Designing a minibinder against a Pantoea DUF1795 domain-containing protein

The starting design is an 80-residue minibinder that lays its fourth strand along a strand of the target, a DUF1795 domain-containing protein from Pantoea, while its helices meet the adjoining loop.

Target sequence: MSDLPELTDDATVVVAREGGMAFLPGLRAERRFMLGELPPPEKQRVCHALEQAMPLGEPEEKAAQVGSGDQRYFRIQIQYATRRESGTIVLLIPEQVAPPELQALWRDGK

Starting binder: GLEARVLDPRNLIVEVRDPELNITNRYRVSPRGNPHLISNEVDERILDRVPDEVVRRSRRRMLEEAERLGAEVRERLARQ

Folding the sequences together gives this model.
Amino acid sequence: MSDLPELTDDATVVVAREGGMAFLPGLRAERRFMLGELPPPEKQRVCHALEQAMPLGEPEEKAAQVGSGDQRYFRIQIQYATRRESGTIVLLIPEQVAPPELQALWRDGK
Amino acid sequence: GLEARVLDPRNLIVEVRDPELNITNRYRVSPRGNPHLISNEVDERILDRVPDEVVRRSRRRMLEEAERLGAEVRERLARQ
């Protein structure tokens, strides 16, 4: 399976932190990154964080397992539309193994 | 425009075609409404002659249509 498609300006990345004792899905904060609207250094930072996160992510179907025991996890949703393909990729990354670059994206927002 | 149909309502598999560009995408739509690409059929001879922006715009609209159709199917199933 291909890992990360080459992201273009038509890609949108949404990062959310889910799970934990007080998690309410309808009220969670999201950080949205529309790559076509980002200055180049910020785009590079988002893409780098995604490259670090890709090998650590669990698929969307495993949300109950990843969030078991009231564990927090990051949900990364990537909507992409390249010349060759379009779709959505979802990665669920336990907070305790999240790369610092991903944690910084969530903390700093955009 | 785009032609969309449900291939498997139980598994939320939908198909979206752009007949002008001869692109056919099939998606499985997750319970949260995310269309995950499962197949992408293209005619490279046509796409080689189409500007990138036109192709990417069509693919974005195909993704949006898959989200819409998946939501419609999910709503119908919830009423049963």

All structures and binding changes here are computed predictions, not experimental observations. Each round makes substitutions in the reference, the best binder so far.

1. Q: Binder Pro35, in strand 4, hydrogen-bonds backbone to backbone with target Thr88. What does Pro35→Tyr do?
A: Predicted affinity falls sharply, and the starting design stays. No reliable binding arrangement emerges, perhaps because a bulky ring cannot fit where the strands meet.

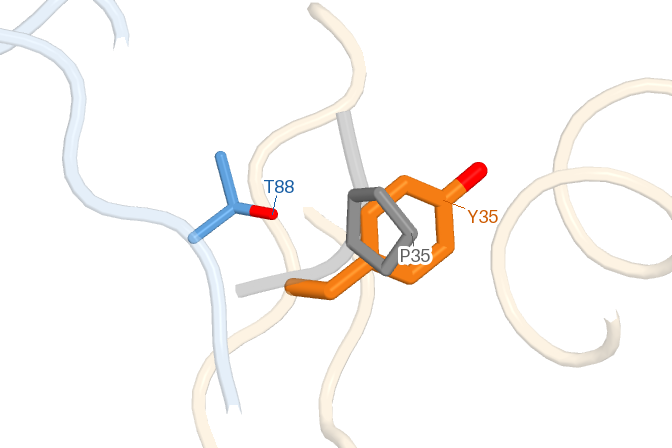
Pro35→Tyr beside target Thr88, with the old side chain gray, the new one orange and target residues blue. Each close-up shows one of several predicted models, with close polar atoms joined by dashes; the text goes by what most predictions agree on, which may be fewer bonds.

2. Q: Besides Pro35's link to target Thr88, the backbone of binder loop residue Val50 bonds to target Arg83, while binder loop residue Glu20 has no steady partner. How does Glu20→Val + Pro35→Ala + Val50→Ala fare?
A: It outperforms in silico and becomes the reference. Ala35 keeps the backbone pairing, Ala50 only grazes Arg83, and Val20 remains unengaged. Alanine may suit the strand better than proline, but no substitution is isolated.

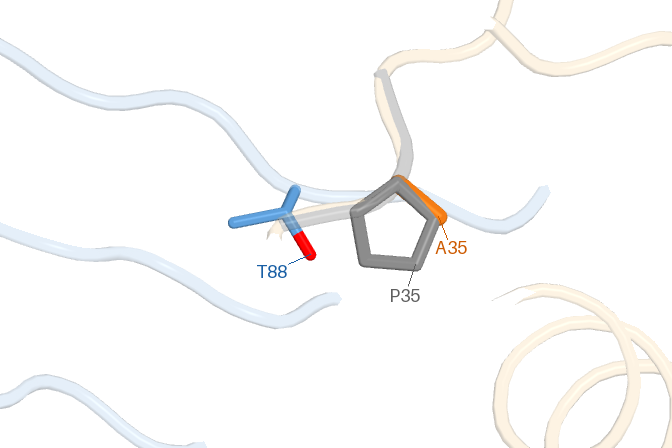
Pro35→Ala beside target Thr88.

3. Q: In binder helix 2, Arg59 contacts the target from Arg83 to Ser86, and Arg60 salt-bridges target Asp10. What follows from Arg59→Asn + Arg60→Ala?
A: The modelled interface improves, and both substitutions are kept. Asn59 bonds to the backbone of target Thr82 while retaining Glu85 and Ser86; Ala60 brushes target Ala81. Binder Asn40, Val42 and Arg56 gain packing, suggesting that shorter side chains let the target loop settle closer.

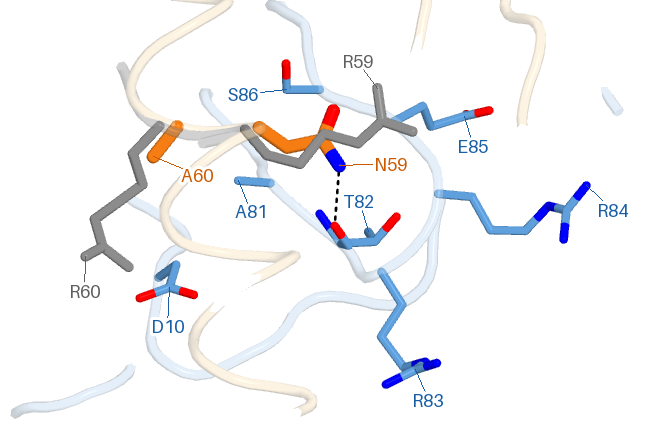
Arg59→Asn + Arg60→Ala with target Asp10 and Ala81 through Ser86.

4. Q: On the binder's helices, Glu44 pairs with target Arg84, Arg56 with target Asp10, and Glu67 with target Gln79. What about Glu44→Arg + Arg56→Tyr + Glu67→Pro?
A: The set is predicted to diminish binding and is dropped. Arg44 faces a like charge, Tyr56 retains packing without the salt bridge, and Pro67 loses the hydrogen bond and may distort its helix. Any of these could contribute.

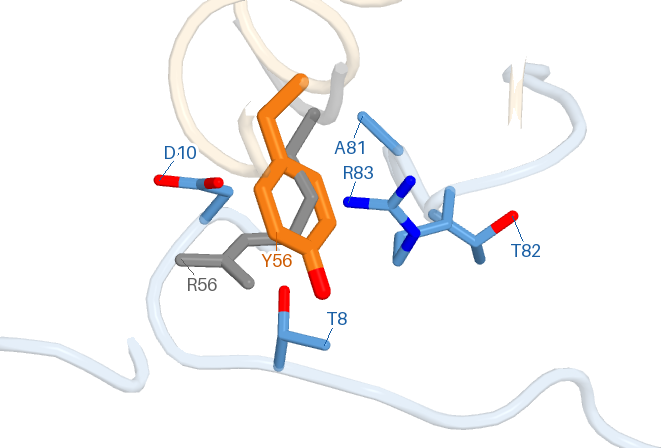
Arg56→Tyr with target Thr8, Asp10 and Ala81 through Arg83.

5. Q: Binder Leu37 in strand 4 rests against target Glu85, while Asn25 in strand 3 and loop residue Ala50 skim the same target loop. How does Asn25→Met + Leu37→Glu + Ala50→Lys compare?
A: It underperforms badly in silico, with no dependable placement. Repulsion is plausible, since Glu37 would lie near target Glu85 and Lys50 near target Arg83.

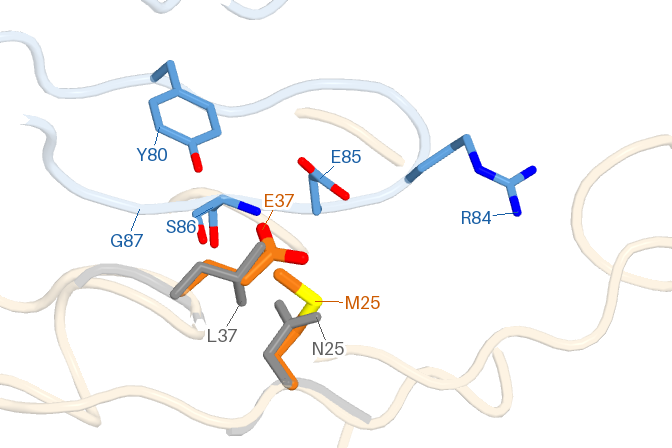
Leu37→Glu + Asn25→Met overlaid on the earlier pose, with target Tyr80 and Arg84 through Gly87.

6. Q: Binder Glu53, in helix 2, has no lasting target contact. Does Glu53→Arg matter?
A: Predicted affinity rises, making this the reference. Arg53 has no lasting partner either, so contacts do not explain the gain.

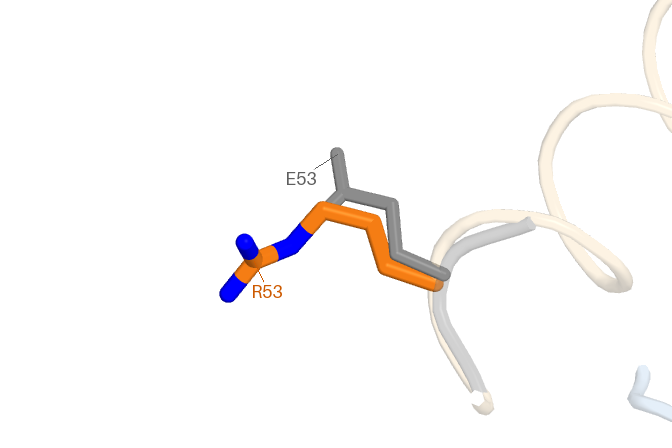
Glu53→Arg, with no target residue near enough to draw.

7. Q: Binder Ala35 pairs with target Thr88, and Leu63 in helix 2 lies against target Gln79 and Gly87. What happens with Ala35→Leu + Leu63→Thr?
A: Predicted affinity falls steeply, and the binder's position becomes uncertain. Leucine may crowd the strand pairing, or threonine may cover the target less well.

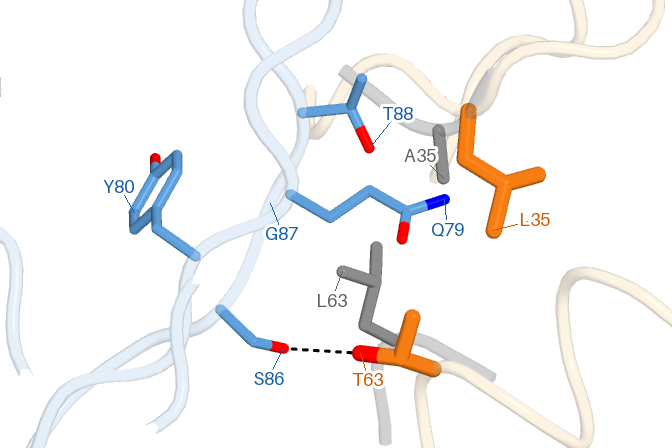
Ala35→Leu + Leu63→Thr near target Gln79, Gly87 and Thr88.

8. Q: In binder helix 2, Asp52 salt-bridges target Arg83, and Leu63 covers target Gln79 and Gly87. What does Asp52→Asn + Leu63→Tyr bring?
A: The modelled interface deteriorates greatly. Asn52 trades the salt bridge for a hydrogen bond. Tyr63 adds a bond to target Thr88, but binder Asn34 loses packing and Glu67 releases Gln79. Lost charge, added bulk or both may be responsible.

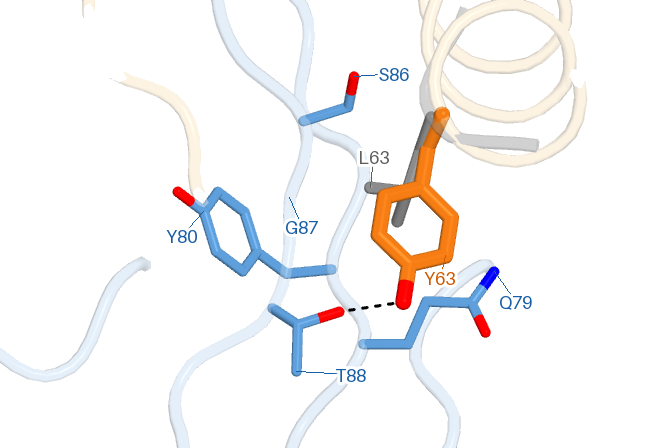
Leu63→Tyr near target Gln79, Gly87 and Thr88.

9. Q: Binder Ala35 holds target Thr88 through its backbone. How does Ala35→Tyr fare alone?
A: It underperforms heavily in silico, yielding no convincing complex. Together with round 1, this suggests that a backbone contact can still limit side-chain size.

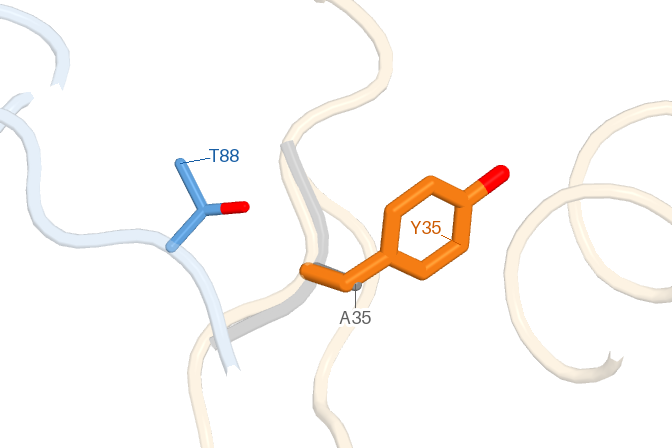
Ala35→Tyr beside target Thr88.

10. Q: Binder Glu65, in helix 2, lacks a steady target partner. What does Glu65→Ala do?
A: Predicted binding is essentially unchanged, and the reference stays. Ala65 is also unengaged, and contacts gained and lost elsewhere appear to balance.

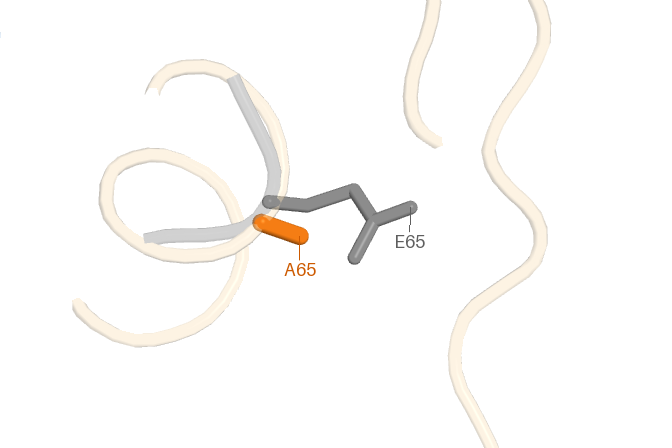
Glu65→Ala, with no target residue near enough to draw.

11. Q: On the binder's helices, Asp48 grazes target Arg83, Asp52 salt-bridges it, and Leu63 covers target Gln79 and Gly87. What about Asp48→Glu + Asp52→Gly + Leu63→Glu?
A: The combination is predicted to diminish binding severely, leaving no reliable pose. Glycine removes a charge partner and may loosen the helix, while Glu63 would put charge where a nonpolar side chain sat.

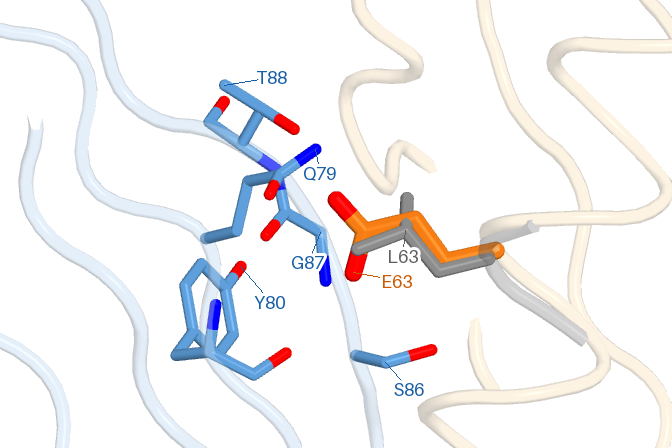
Leu63→Glu overlaid on the earlier pose, near target Gln79, Gly87 and Thr88.

12. Q: Binder strand residues Ser30 and His36 bond to target Glu60, with His36 also contacting Thr88 and Val90; binder Asn59 holds the target loop. What follows from Ser30→Asn + His36→Ile + Asn59→Ile?
A: The modelled interface deteriorates sharply. Asn30 has no steady partner, Ile36 meets target Leu91, and Ile59 just reaches target Glu61. The binder seems to shift, possibly because isoleucine side chains cannot hydrogen-bond.

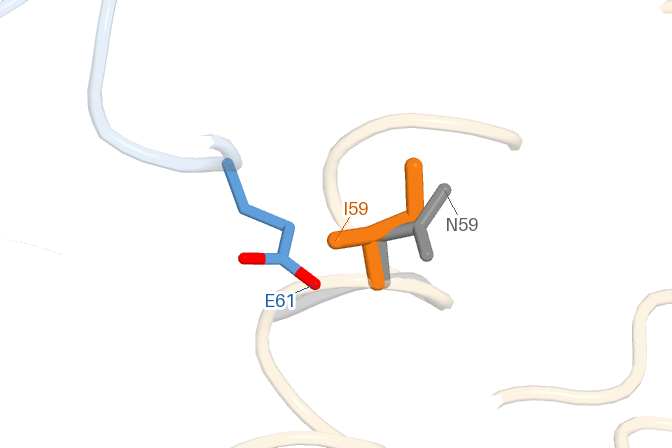
Asn59→Ile near target Glu61, with the old binder overlaid on the new pose.

13. Q: Binder Ser30, in strand 3, bonds to target Glu60. What does Ser30→Asn do by itself?
A: Predicted affinity holds about level, and serine stays. Asn30 preserves the bond, which points to the isoleucines, singly or in combination with the other substitutions, as the likelier trouble in round 12.

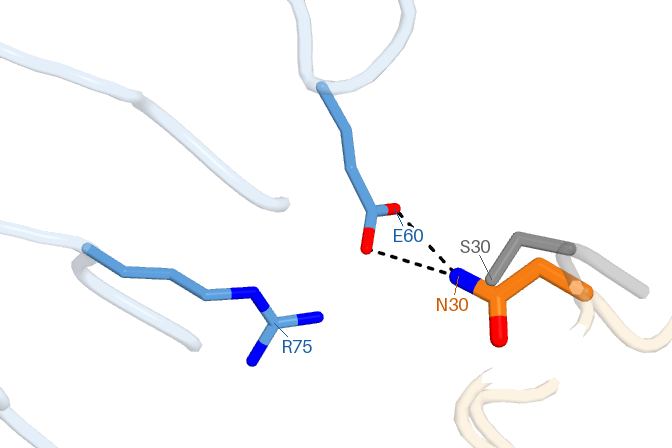
Ser30→Asn with target Glu60 and Arg75.

14. Q: On the binder's strands, Tyr27 bonds to and leans on target Ser86, while Asn40 bonds to the backbone of target Arg84. How does Tyr27→Thr + Asn40→Gln compare?
A: It underperforms by a wide margin in silico. Thr27 loses contact, Gln40 bonds to the backbone of target Arg83 instead, and binder Arg32 loses its salt bridge. Altered side-chain reach may displace the binder.

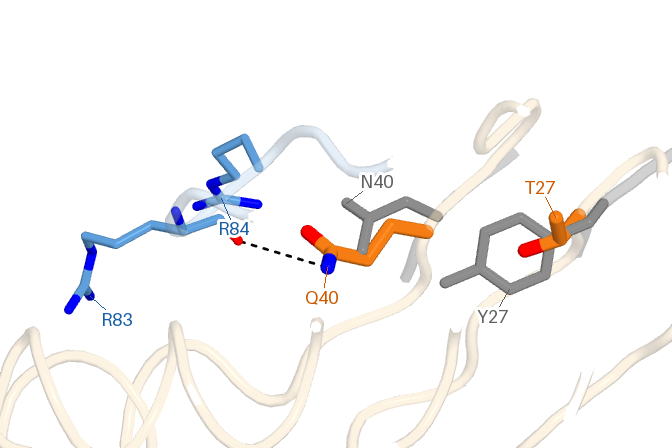
Tyr27→Thr + Asn40→Gln near target Arg83 and Arg84, with the old binder overlaid on the new pose.

15. Q: Binder Asn25 skims the target loop, and binder loop residue Arg32 salt-bridges target Glu18 while lying against target Arg75. What happens with Asn25→Gln + Arg32→Glu?
A: Predicted binding stays about the same, so neither is kept. Gln25 engages target Glu85 and Ser86; Glu32 pairs with Arg75 but nears target Glu60. This mixed patch seems to offer either charge both attraction and repulsion.

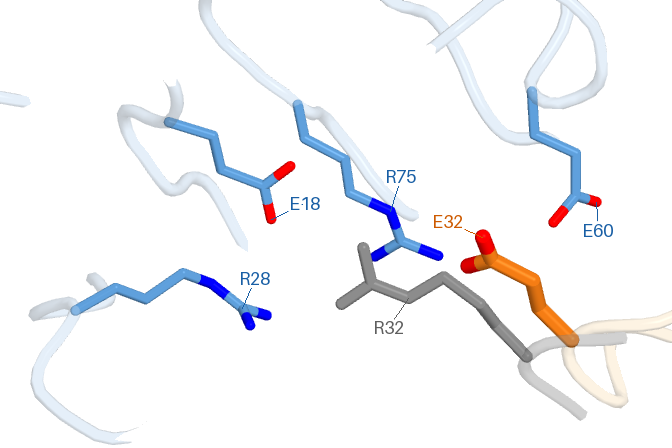
Arg32→Glu with target Glu18, Arg28, Glu60 and Arg75.

16. Q: Binder Tyr27 holds target Ser86, Arg32 pairs with target Glu18, and the backbone of Leu47 in helix 1 bonds to target Arg83. What about Tyr27→Lys + Arg32→Ile + Leu47→Val?
A: Predicted affinity falls a long way. Lys27 keeps the hydrogen bonds without the packing, Ile32 touches target Glu60 with no salt bridge, and Val47 preserves its backbone bond. Losing the ring or the charge pair may account for it.

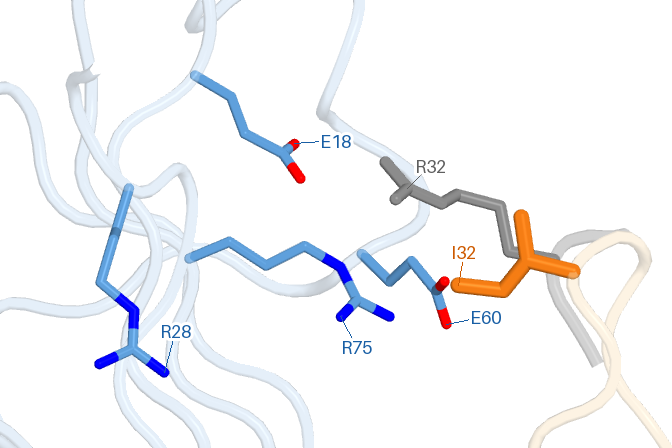
Arg32→Ile with target Glu18, Arg28, Glu60 and Arg75.

17. Q: Binder Asn34, in strand 4, bonds to target Glu60 and Gln77; Leu37 rests on target Glu85, and Glu67 bonds to target Gln79. How does Asn34→Arg + Leu37→Glu + Glu67→Ala fare?
A: The modelled interface deteriorates greatly, although Arg34 salt-bridges target Glu60 and Glu61 and Glu37 bonds to target Ser86. The Gln77 and Gln79 bonds vanish, and binder Tyr27 and Ser30 lose contacts, apparently outweighing the additions.

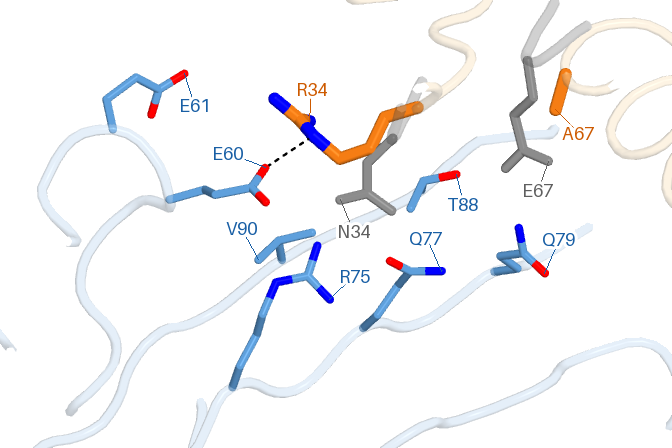
Asn34→Arg + Glu67→Ala near target Glu60, Glu61, Gln77 and Gln79.

The best design comes from round 6 and far outperforms the start in silico. It carries Glu20→Val + Pro35→Ala + Val50→Ala + Glu53→Arg + Arg59→Asn + Arg60→Ala.

Final binder: GLEARVLDPRNLIVEVRDPVLNITNRYRVSPRGNAHLISNEVDERILDRAPDRVVRRSNARMLEEAERLGAEVRERLARQ

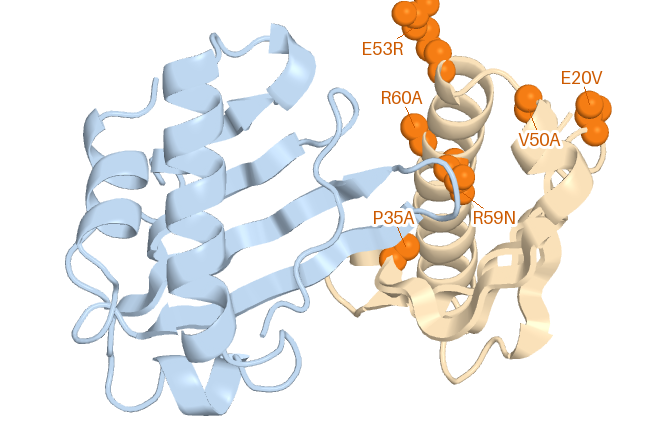
The final complex, with the target pale blue, the binder pale orange and side chains that differ from the start as orange spheres.

The predictions favor a binder that pairs its backbone with target Thr88 through a small residue at position 35, flanked by polar Asn34 and His36, which bond to target Glu60. Around the target's Thr82 to Ser86 stretch, they favor aromatic Tyr27, nonpolar Leu37 and compact amides at 40 and 59. Binder Glu44, Asp52 and Arg56 complement the charges of target Arg84, Arg83 and Asp10, while nonpolar Leu63 and hydrogen-bonding Glu67 meet target Gln79. Most of these preferences are inferred from combined substitutions. Binder positions 30 and 65 allow some variation, as 25 and 32 may. The clearest thing to avoid is bulk at 35; like-charge neighbors at the target loop and trading established hydrogen bonds for new salt bridges also look unfavorable.